# Substitutions in a minibinder against the phosphatase KdsC

KdsC is a bacterial 3-deoxy-D-manno-octulosonate 8-phosphate phosphatase, an enzyme that helps make the lipopolysaccharide sugar Kdo. The site in question comprised the first helix of the target sequence, which mixes hydrophobic residues with arginines, and a short neighbouring segment from much later in the chain.

Target sequence: MNTLRWWLLRRRLRSIQLLVLDVDGVLTDGGLWFDAAGQLSKRFDVRDGLGIRLLQQAGLHIAFLSGGQGGATEVRARQLGISHCLVGIKDKPAALTALQNELGMSAAQTAFVGDDLNDLAVRPVVGLLFAPADACRPVRRGADAVLRRRGGHGAVRELAERILQERGRWGRLSRDGWKDRND

Starting binder, 70 residues with three helices: QLSQEELYEQLRYLLRLLIRRDRRDDDDDDGEGEEELEELRAALKEVADEVDDDAAFKIFKEVEDEEEEQ

Backbone model:
């Protein structure tokens, strides 16, 4: 049934030009690492990083939209060349709408990946909503597709592969490889 | 030629068959069961191409939810 679901979504997947990502529970597993000085670290998955870079090379805009504090998230955004890194956001639909207006993007051109209750509020302003495998049940039920991988464990990479497949860009990459030329 | 309503009902019917057969074959990979699943998928795609993609996906979600309630 999963293959049929993705087939039914094929035209909407091809229409996406803006992918907006929650951070905690999507790019991370939701774990927070505090040291004795109160410094916060986050663990990101390198597979997601390559997925994001491939999507950027295919012409997609990528943004982070997080209710959490900055710091590690902003460092990760800089490493990946992501200029739209929105942190400390309390009203995700308003922030997402403002971003869409800045970029000239419609809801139909926007996909969001979320994992928790505050992410459901973006449903009216996106064309596609995705959830990692370990997202909370209300988000999994509300998503257009649930990814087989967990947050911080390749969920975003899985979605990137699906988007590239629908655009005919995955076949050559999987045979010939990819070289990052932003050095 | 089928009406849009008839196409929706045919789509629901095929989806129910496919979901129920997919459950029955989850631990059994005999070639006959897999061939039936591929025939159902092909028939379903033909019907889905005759309706709006958003409508087809909405029906898919509705049937999937109904079958989970069982």
């Amino acid at each position: 049934m999963n293959t049929l679901r993705w087939w039914l979504l094929r035209r909407r997947l091809r229409s996406i030009q803006l992918l907006v990502l929650d951070v905690d529970g999507v790019l991370t597993d939701g774990g927070l690492w505090f040291d004795a000085a109160g410094q916060l670290s986050k663990r990101f998955d390198v597979r997601d990083g390559l997925g994001i870079r491939l999507l950027q090379q295919a012409g997609l805009h990528i943004a982070f939209l997080s209710g959490g504090q900055g710091g590690a998230t902003e460092v990760r955004a800089r490493q990946l060349g992501i200029s739209h890194c929105l942190v400390g956001i309390k009203d995700k639909p308003a922030a997402l709408t403002a971003l869409q207006n800045e970029l000239g993007m419609s809801a139909a051109q926007t996909a969001f990946v979320g994992d928790d209750l505050n992410d459901l509020a973006v449903r009216p302003v996106v064309g596609l909503l995705f959830a990692p495998a370990d997202a909370c049940r209300p988000v999994r039920r509300g998503a257009d597709a649930v990814l087989r991988r967990r947050g911080g464990h390749g969920a975003v990479r899985e979605l990137a592969e699906r988007i590239l497949q629908e655009r005919g860009r995955w076949g050559r990459l999987s045979r010939d490889g990819w070289k990052d030329r932003n050095d | 030629q089928l009406s849009q309503e008839e196409l929706y009902e045919q789509l629901r019917y095929l989806l129910r068959l496919l979901i129920r057969r997919d459950r029955r074959d989850d631990d059994d990979d005999d070639g006959e069961g897999e061939e039936e699943l591929e025939e159902l998928r092909a028939a379903l795609k033909e019907v889905a191409d005759e309706v709006d993609d958003d409508a087809a996906f909405k029906i898919f979600k509705e049937v999937e939810d109904e079958e989970e309630e069982q």

All structures and binding effects described here were computed, and none was measured. Each round applied its substitutions to the current lead, the best design up to that point, and was judged against it.

## Round 1

The predicted effect of changing binder alanine 48 to leucine and phenylalanine 57 to lysine was a loss. Ala48 had rested against target Trp7, and Phe57 against target Arg5, Leu8, Leu9 and Asp144. The variant could not be placed reliably. A lysine probably fitted poorly among leucines and beside an arginine, although the bulkier Leu48 may also have crowded the tryptophan.

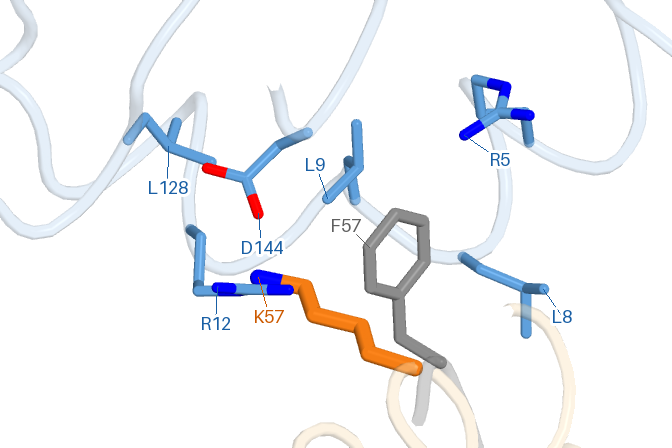
Binder phenylalanine 57 to lysine, overlaid on the earlier pose near target Arg5, Leu8, Leu9 and Asp144, with the old side chain gray, the new one orange and target residues blue. Each close-up shows one of several predicted models, with close polar atoms joined by dashes; only those that persist from model to model count as bonds in the text.

## Round 2

Changing binder lysine 45 to glutamine and phenylalanine 57 to isoleucine destabilized the modelled complex. Lys45 had lain against target Trp7, and no trustworthy pose emerged for the variant. Isoleucine kept position 57 hydrophobic, so the ring's shape and reach may have mattered, though Gln45 could share the blame.

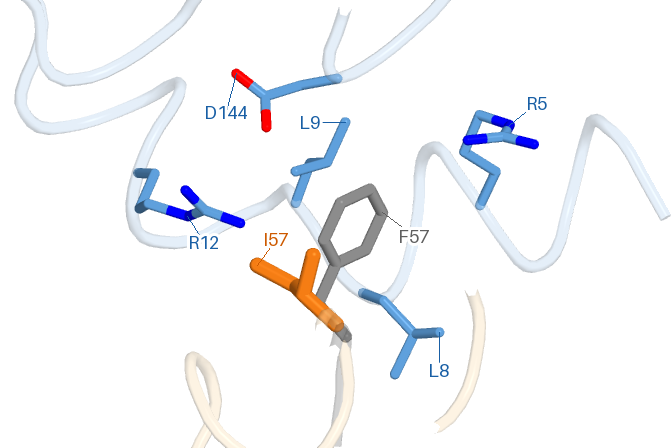
Binder phenylalanine 57 to isoleucine, overlaid on the earlier pose near target Arg5, Leu8, Leu9 and Asp144.

## Round 3

With phenylalanine 60 changed to methionine and lysine 61 to valine, the binder was predicted to bind more loosely. Phe60 had nestled among target Met1, Leu4, Arg5 and Leu8, while Lys61 hydrogen-bonded to the backbone of target Arg141 and Ala143. The new arrangement was uncertain, but a valine side chain cannot donate those bonds, and methionine lacks a flat packing face.

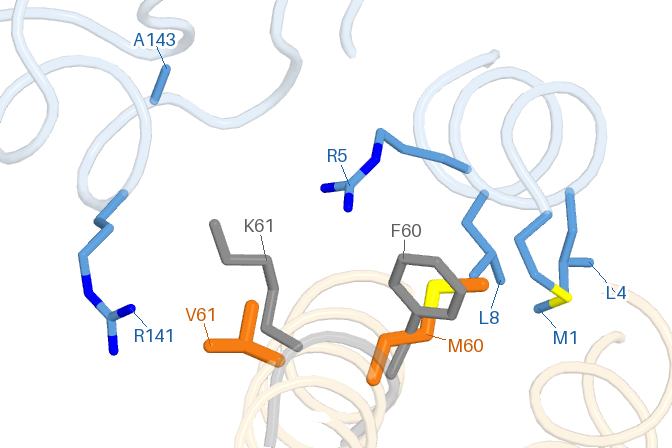
Binder phenylalanine 60 to methionine and lysine 61 to valine, overlaid on the earlier pose near target Met1, Leu4, Arg5, Leu8, Arg141 and Ala143.

## Round 4

Taking binder aspartate 49 to glutamate and lysine 61 to arginine was a computed improvement, and the variant became the current lead. Glu49 stayed on target Trp7 but lacked the aspartate's salt bridge to target Arg10. Arg61 kept the backbone bonds to target Arg141 and Ala143, still close to the like charge of target Arg5. Its guanidinium group may have suited those carbonyls better, but the contacts did not explain the gain.

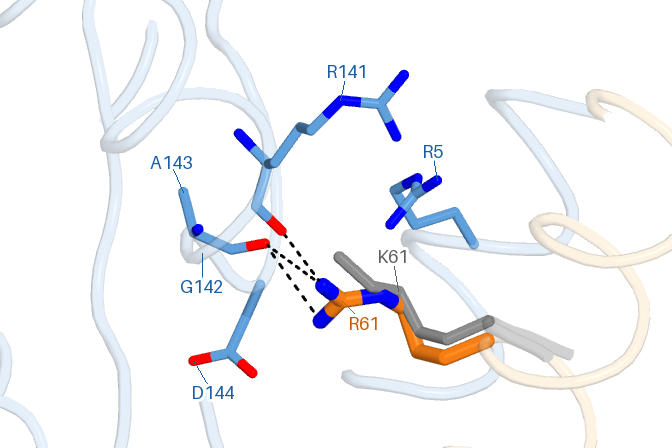
Binder lysine 61 to arginine, with target Arg5, Arg141 and Ala143.

## Round 5

Changing glutamate 64 to aspartate and glutamate 68 to glutamine in the binder was expected to lower affinity sharply. Glu64 had formed a salt bridge with target Arg5, whereas Glu68 had no consistent partner at this stage. The variant's placement was unreliable. Shortening one acid and neutralizing another plausibly weakened the attraction to this basic surface.

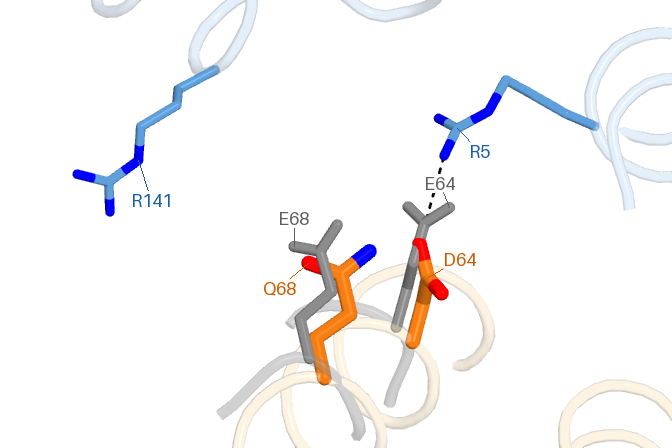
Binder glutamate 64 to aspartate and glutamate 68 to glutamine, with target Arg5 and Arg141.

## Round 6

In the model, changing binder glutamate 39 to arginine and leucine 44 to valine appeared beneficial, and both were carried forward. Position 39 made no lasting target contact in either form. Val44 retained the leucine's contact with target Leu4, which binder Lys45 now reached as well. The smaller side chain may have let the second helix settle closer.

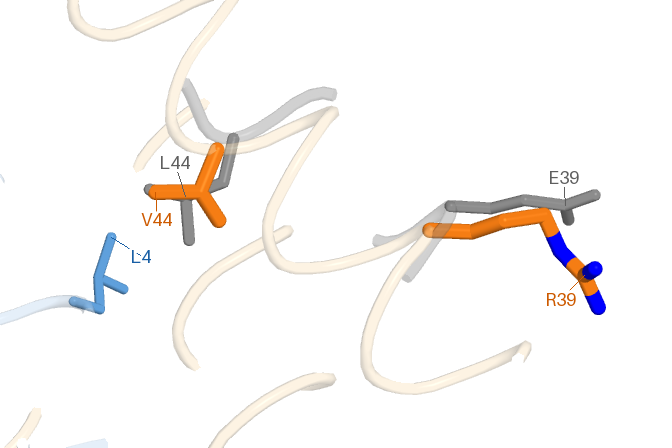
Binder leucine 44 to valine and glutamate 39 to arginine, with target Leu4.

## Round 7

The prediction for binder aspartate 54 to isoleucine and alanine 55 to isoleucine was a gain, and both joined the current lead. Position 54 traded a salt bridge with target Arg12 for packing against it, while position 55 remained unengaged. Elsewhere, binder Phe57 regained contact with target Arg5, and binder Asp53 lost a bridge to target Arg10. Arginine offers a hydrocarbon stem as well as a charge, which may have made the trade worthwhile.

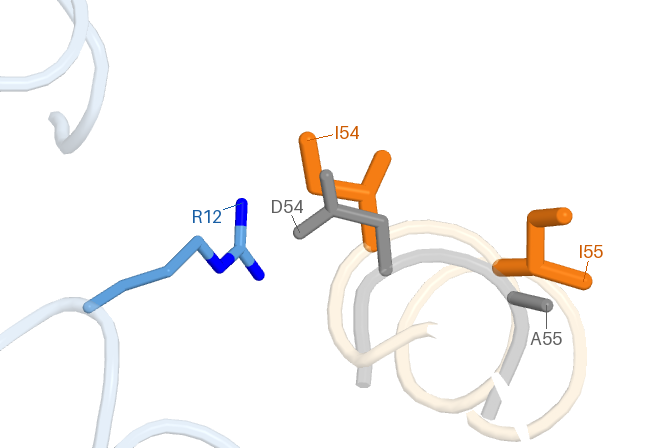
Binder aspartate 54 to isoleucine and alanine 55 to isoleucine, with target Arg12.

## Round 8

Changing binder lysine 45 to phenylalanine and phenylalanine 60 to tyrosine greatly destabilized the predicted complex. Lys45 had spanned target Leu4 and Trp7, and Phe60 had occupied the patch around target Leu8. With no dependable pose, the cause remained open: tyrosine may have buried an unpartnered hydroxyl, or the ring at position 45 may have been too bulky.

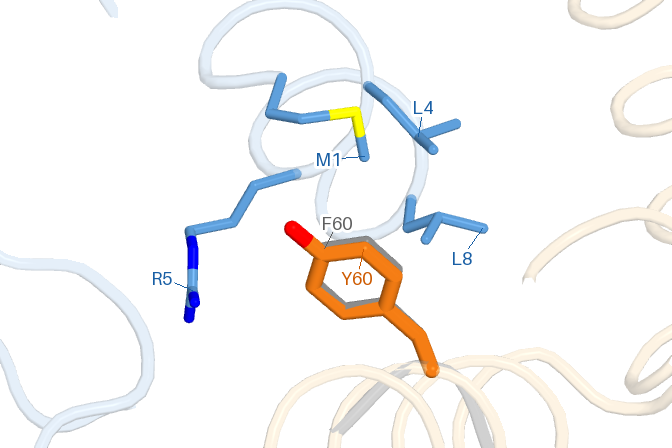
Binder phenylalanine 60 to tyrosine, with target Met1, Leu4, Arg5 and Leu8.

## Round 9

After aspartate 22 went to alanine and aspartate 53 to glutamate, the binder was expected to bind far more loosely. Ala22 lost a glancing contact with target Met1. Glu53 still lay against target Arg11 but lacked the aspartate's salt bridge, suggesting that the extra methylene misplaced the charge. These modest changes did not fully explain so large a loss.

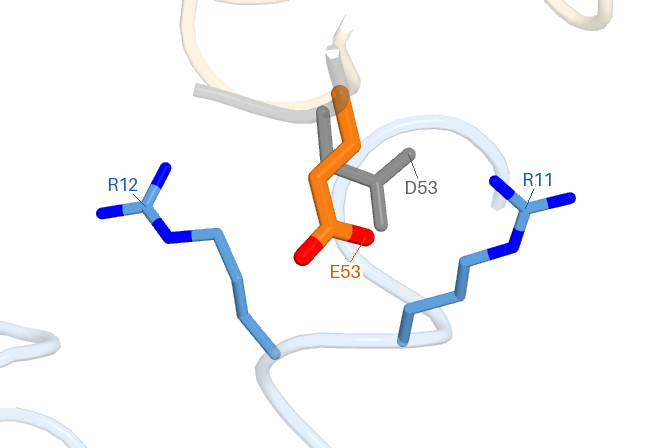
Binder aspartate 53 to glutamate, with target Arg11 and Arg12.

## Round 10

Taking binder leucine 15 to valine and aspartate 53 to glycine amounted to a predicted setback. Val15 no longer brushed target Leu4, Gly53 gave up both packing and charge pairing with target Arg11, and binder Ile54 came away from target Arg12. Besides removing a side chain, glycine may have loosened the third helix.

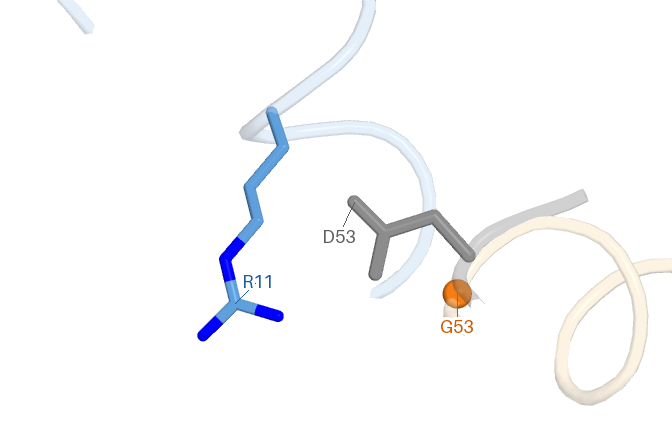
Binder aspartate 53 to glycine, with target Arg11.

## Round 11

Changing alanine 48 to methionine and phenylalanine 60 to isoleucine in the binder was expected to reduce affinity substantially. No convincing pose was found. Methionine may have overfilled the space against target Trp7, and the short, branched isoleucine probably could not cover target Met1, Leu4, Arg5 and Leu8 as the ring had.

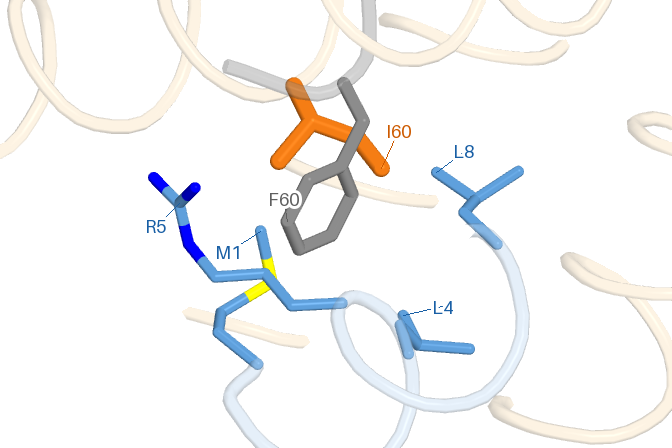
Binder phenylalanine 60 to isoleucine, with target Met1, Leu4, Arg5 and Leu8.

## Round 12

Changing binder arginine 41 to methionine and aspartate 53 to histidine appeared favorable for predicted binding, and both were kept. Where Arg41 had lacked a regular partner, Met41 reached target Leu4. His53 gave up the salt bridge with target Arg11 but lay against both that residue and target Arg12. Meanwhile, binder Lys45 left target Leu4, and binder Ile54 left target Arg12. The new side chains may have covered those surfaces better, though their contributions could not be separated.

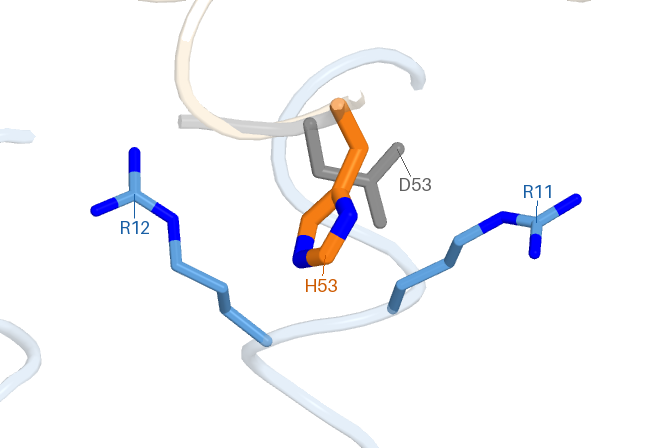
Binder aspartate 53 to histidine, with target Arg11 and Arg12.

## Round 13

The computed result of changing binder phenylalanine 60 to isoleucine and arginine 61 to methionine was a large loss. The variant had no well-defined placement. It lacked both the ring that had sat on the target's first helix and the hydrogen-bond donor to target Arg141 and Ala143, and either absence could have been costly.

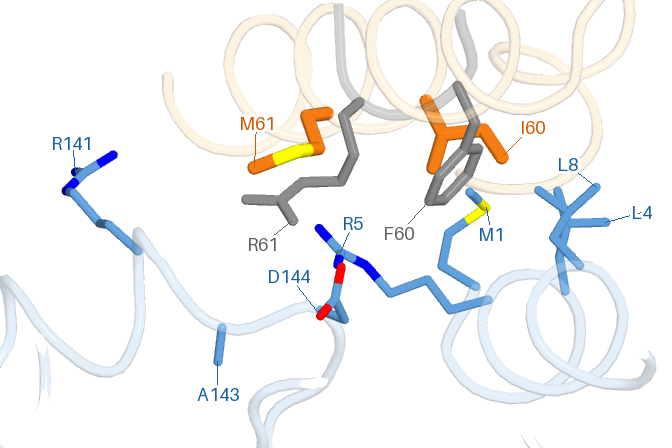
Binder phenylalanine 60 to isoleucine and arginine 61 to methionine, with target Met1, Leu4, Arg5, Leu8, Arg141 and Ala143.

## Round 14

Changing binder glutamine 1 to glycine and leucine 15 to isoleucine left the modelled complex about as stable as before, so neither was adopted. Position 1 had no persistent target contact either way. Ile15 lost the leucine's marginal touch on target Leu4, and a bridge between binder Glu68 and target Arg141 disappeared, suggesting that neither interaction was essential.

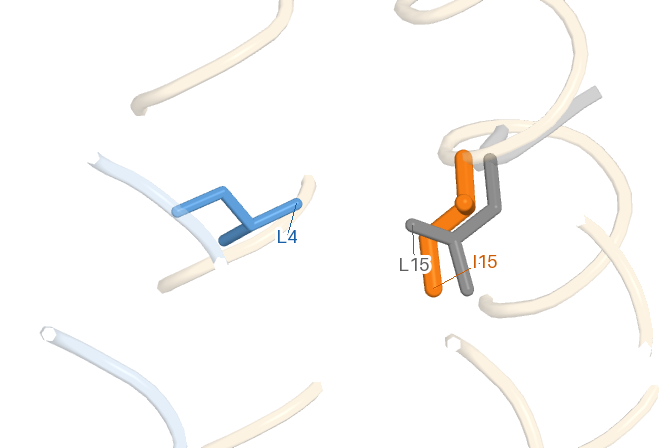
Binder leucine 15 to isoleucine, with target Leu4.

## Round 15

With glutamate 6 changed to glutamine and lysine 58 to alanine, the binder was predicted to bind much as before, and the current lead stood. Neither position engaged the target consistently before or after, even though position 58 adjoined binder Phe57.

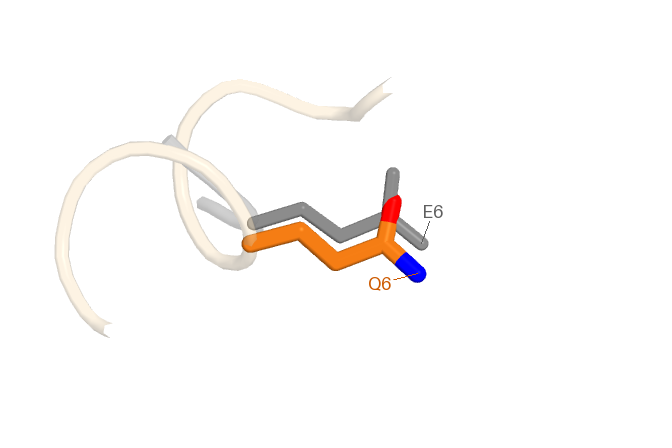
Binder glutamate 6 to glutamine, with no target residue near enough to draw.

## Round 16

Taking binder aspartate 29 to glycine and glutamate 35 to arginine was roughly neutral in the prediction, and neither was retained. Position 29 lay in a loop and position 35 in the second helix, and neither had a stable target contact in either form. Even a charge reversal seemed tolerable there.

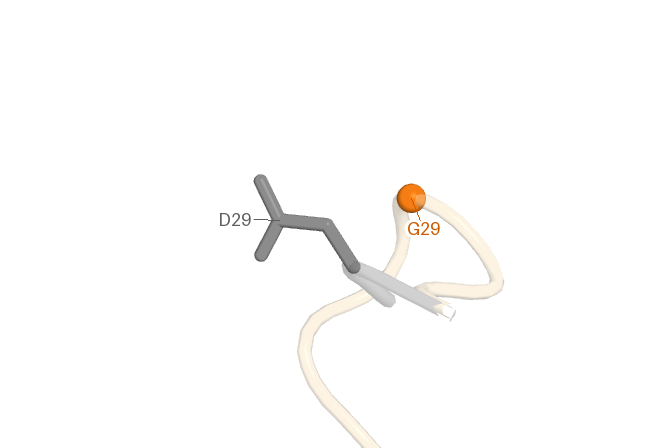
Binder aspartate 29 to glycine, with the old binder overlaid on the new pose and no target residue near enough to draw.

## Round 17

Changing leucine 15 to isoleucine and phenylalanine 57 to leucine in the binder was expected to lower affinity markedly. Leu57 held target Leu8 and Leu9 but missed target Arg5 and Asp144. Binder Arg61 moved away from target Arg5 and lost its bond to the target's Ala143 backbone. Ile15 again fell short of target Leu4, but it had been tolerated in round 14, making the missing ring the likelier cause.

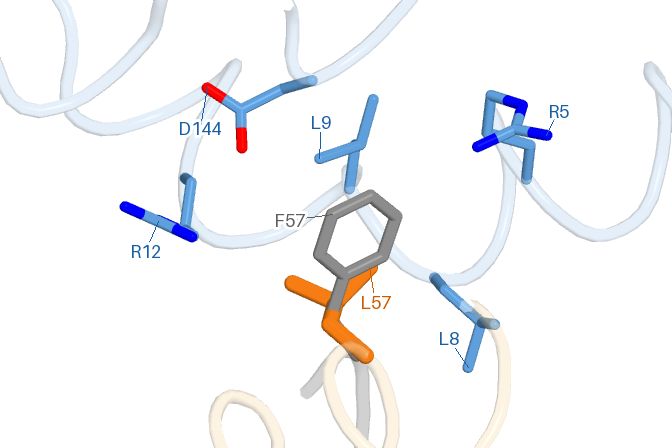
Binder phenylalanine 57 to leucine, with target Arg5, Leu8, Leu9 and Asp144.

## Round 18

Changing binder histidine 53 to glutamate and phenylalanine 60 to tryptophan appeared highly detrimental to modelled binding. Glu53 stayed against target Arg11 and hydrogen-bonded to its backbone, but left target Arg12. Trp60 retained target Met1 and Leu8 while losing Leu4 and Arg5. Binder Phe57 also lost target Arg5, although binder Lys45 recovered target Leu4. The larger indole may have disturbed the fit between the helices.

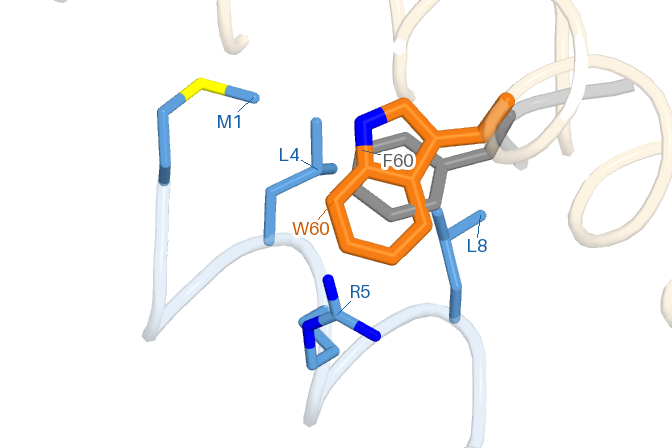
Binder phenylalanine 60 to tryptophan, with target Met1, Leu4, Arg5 and Leu8.

## The resulting design

The best design was the lead from round 12, carrying Arg39, Met41, Val44, Glu49, His53, Ile54, Ile55 and Arg61. It was predicted to bind far better than the starting design, and its interface was modelled with confidence. In this complex, binder Glu49 formed salt bridges with target Arg10 and Arg11, which it had lacked when introduced.

Final binder sequence: QLSQEELYEQLRYLLRLLIRRDRRDDDDDDGEGEEELERLMAAVKEVAEEVDHIIAFKIFREVEDEEEEQ

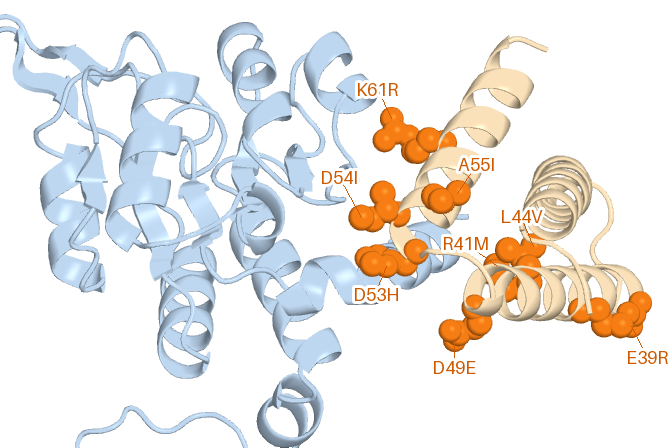
The whole final complex, with the target pale blue, the binder pale orange and side chains that differ from the start as orange spheres.

## What this target wants from a binder

The predictions favored phenylalanines at binder positions 57 and 60, together covering target Met1, Leu4, Arg5, Leu8, Leu9 and Asp144. Every variant replacing either ring fared worse, even with another aromatic at 60, although each carried a second substitution.

Around that core, the favored binder offered a hydrogen-bond donor, Arg61, to the backbone of target Arg141 and Ala143. Its Glu64 paired with target Arg5, and its Glu49 with target Arg10 and Arg11. Hydrophobic Met41 and Val44 met target Leu4, Lys45 and the small Ala48 met target Trp7, and His53 lay across target Arg11 and Arg12. Binder Leu18 and Ile19 covered target Met1 but were never varied.

With the same caution about paired substitutions, the predictions argued against bulk at binder position 48, glycine or glutamate at 53, nonpolar residues at 61 and a shorter acid at 64. Despite the site's many arginines, they did not simply reward negative charge, and close packing seemed able to replace some salt bridges.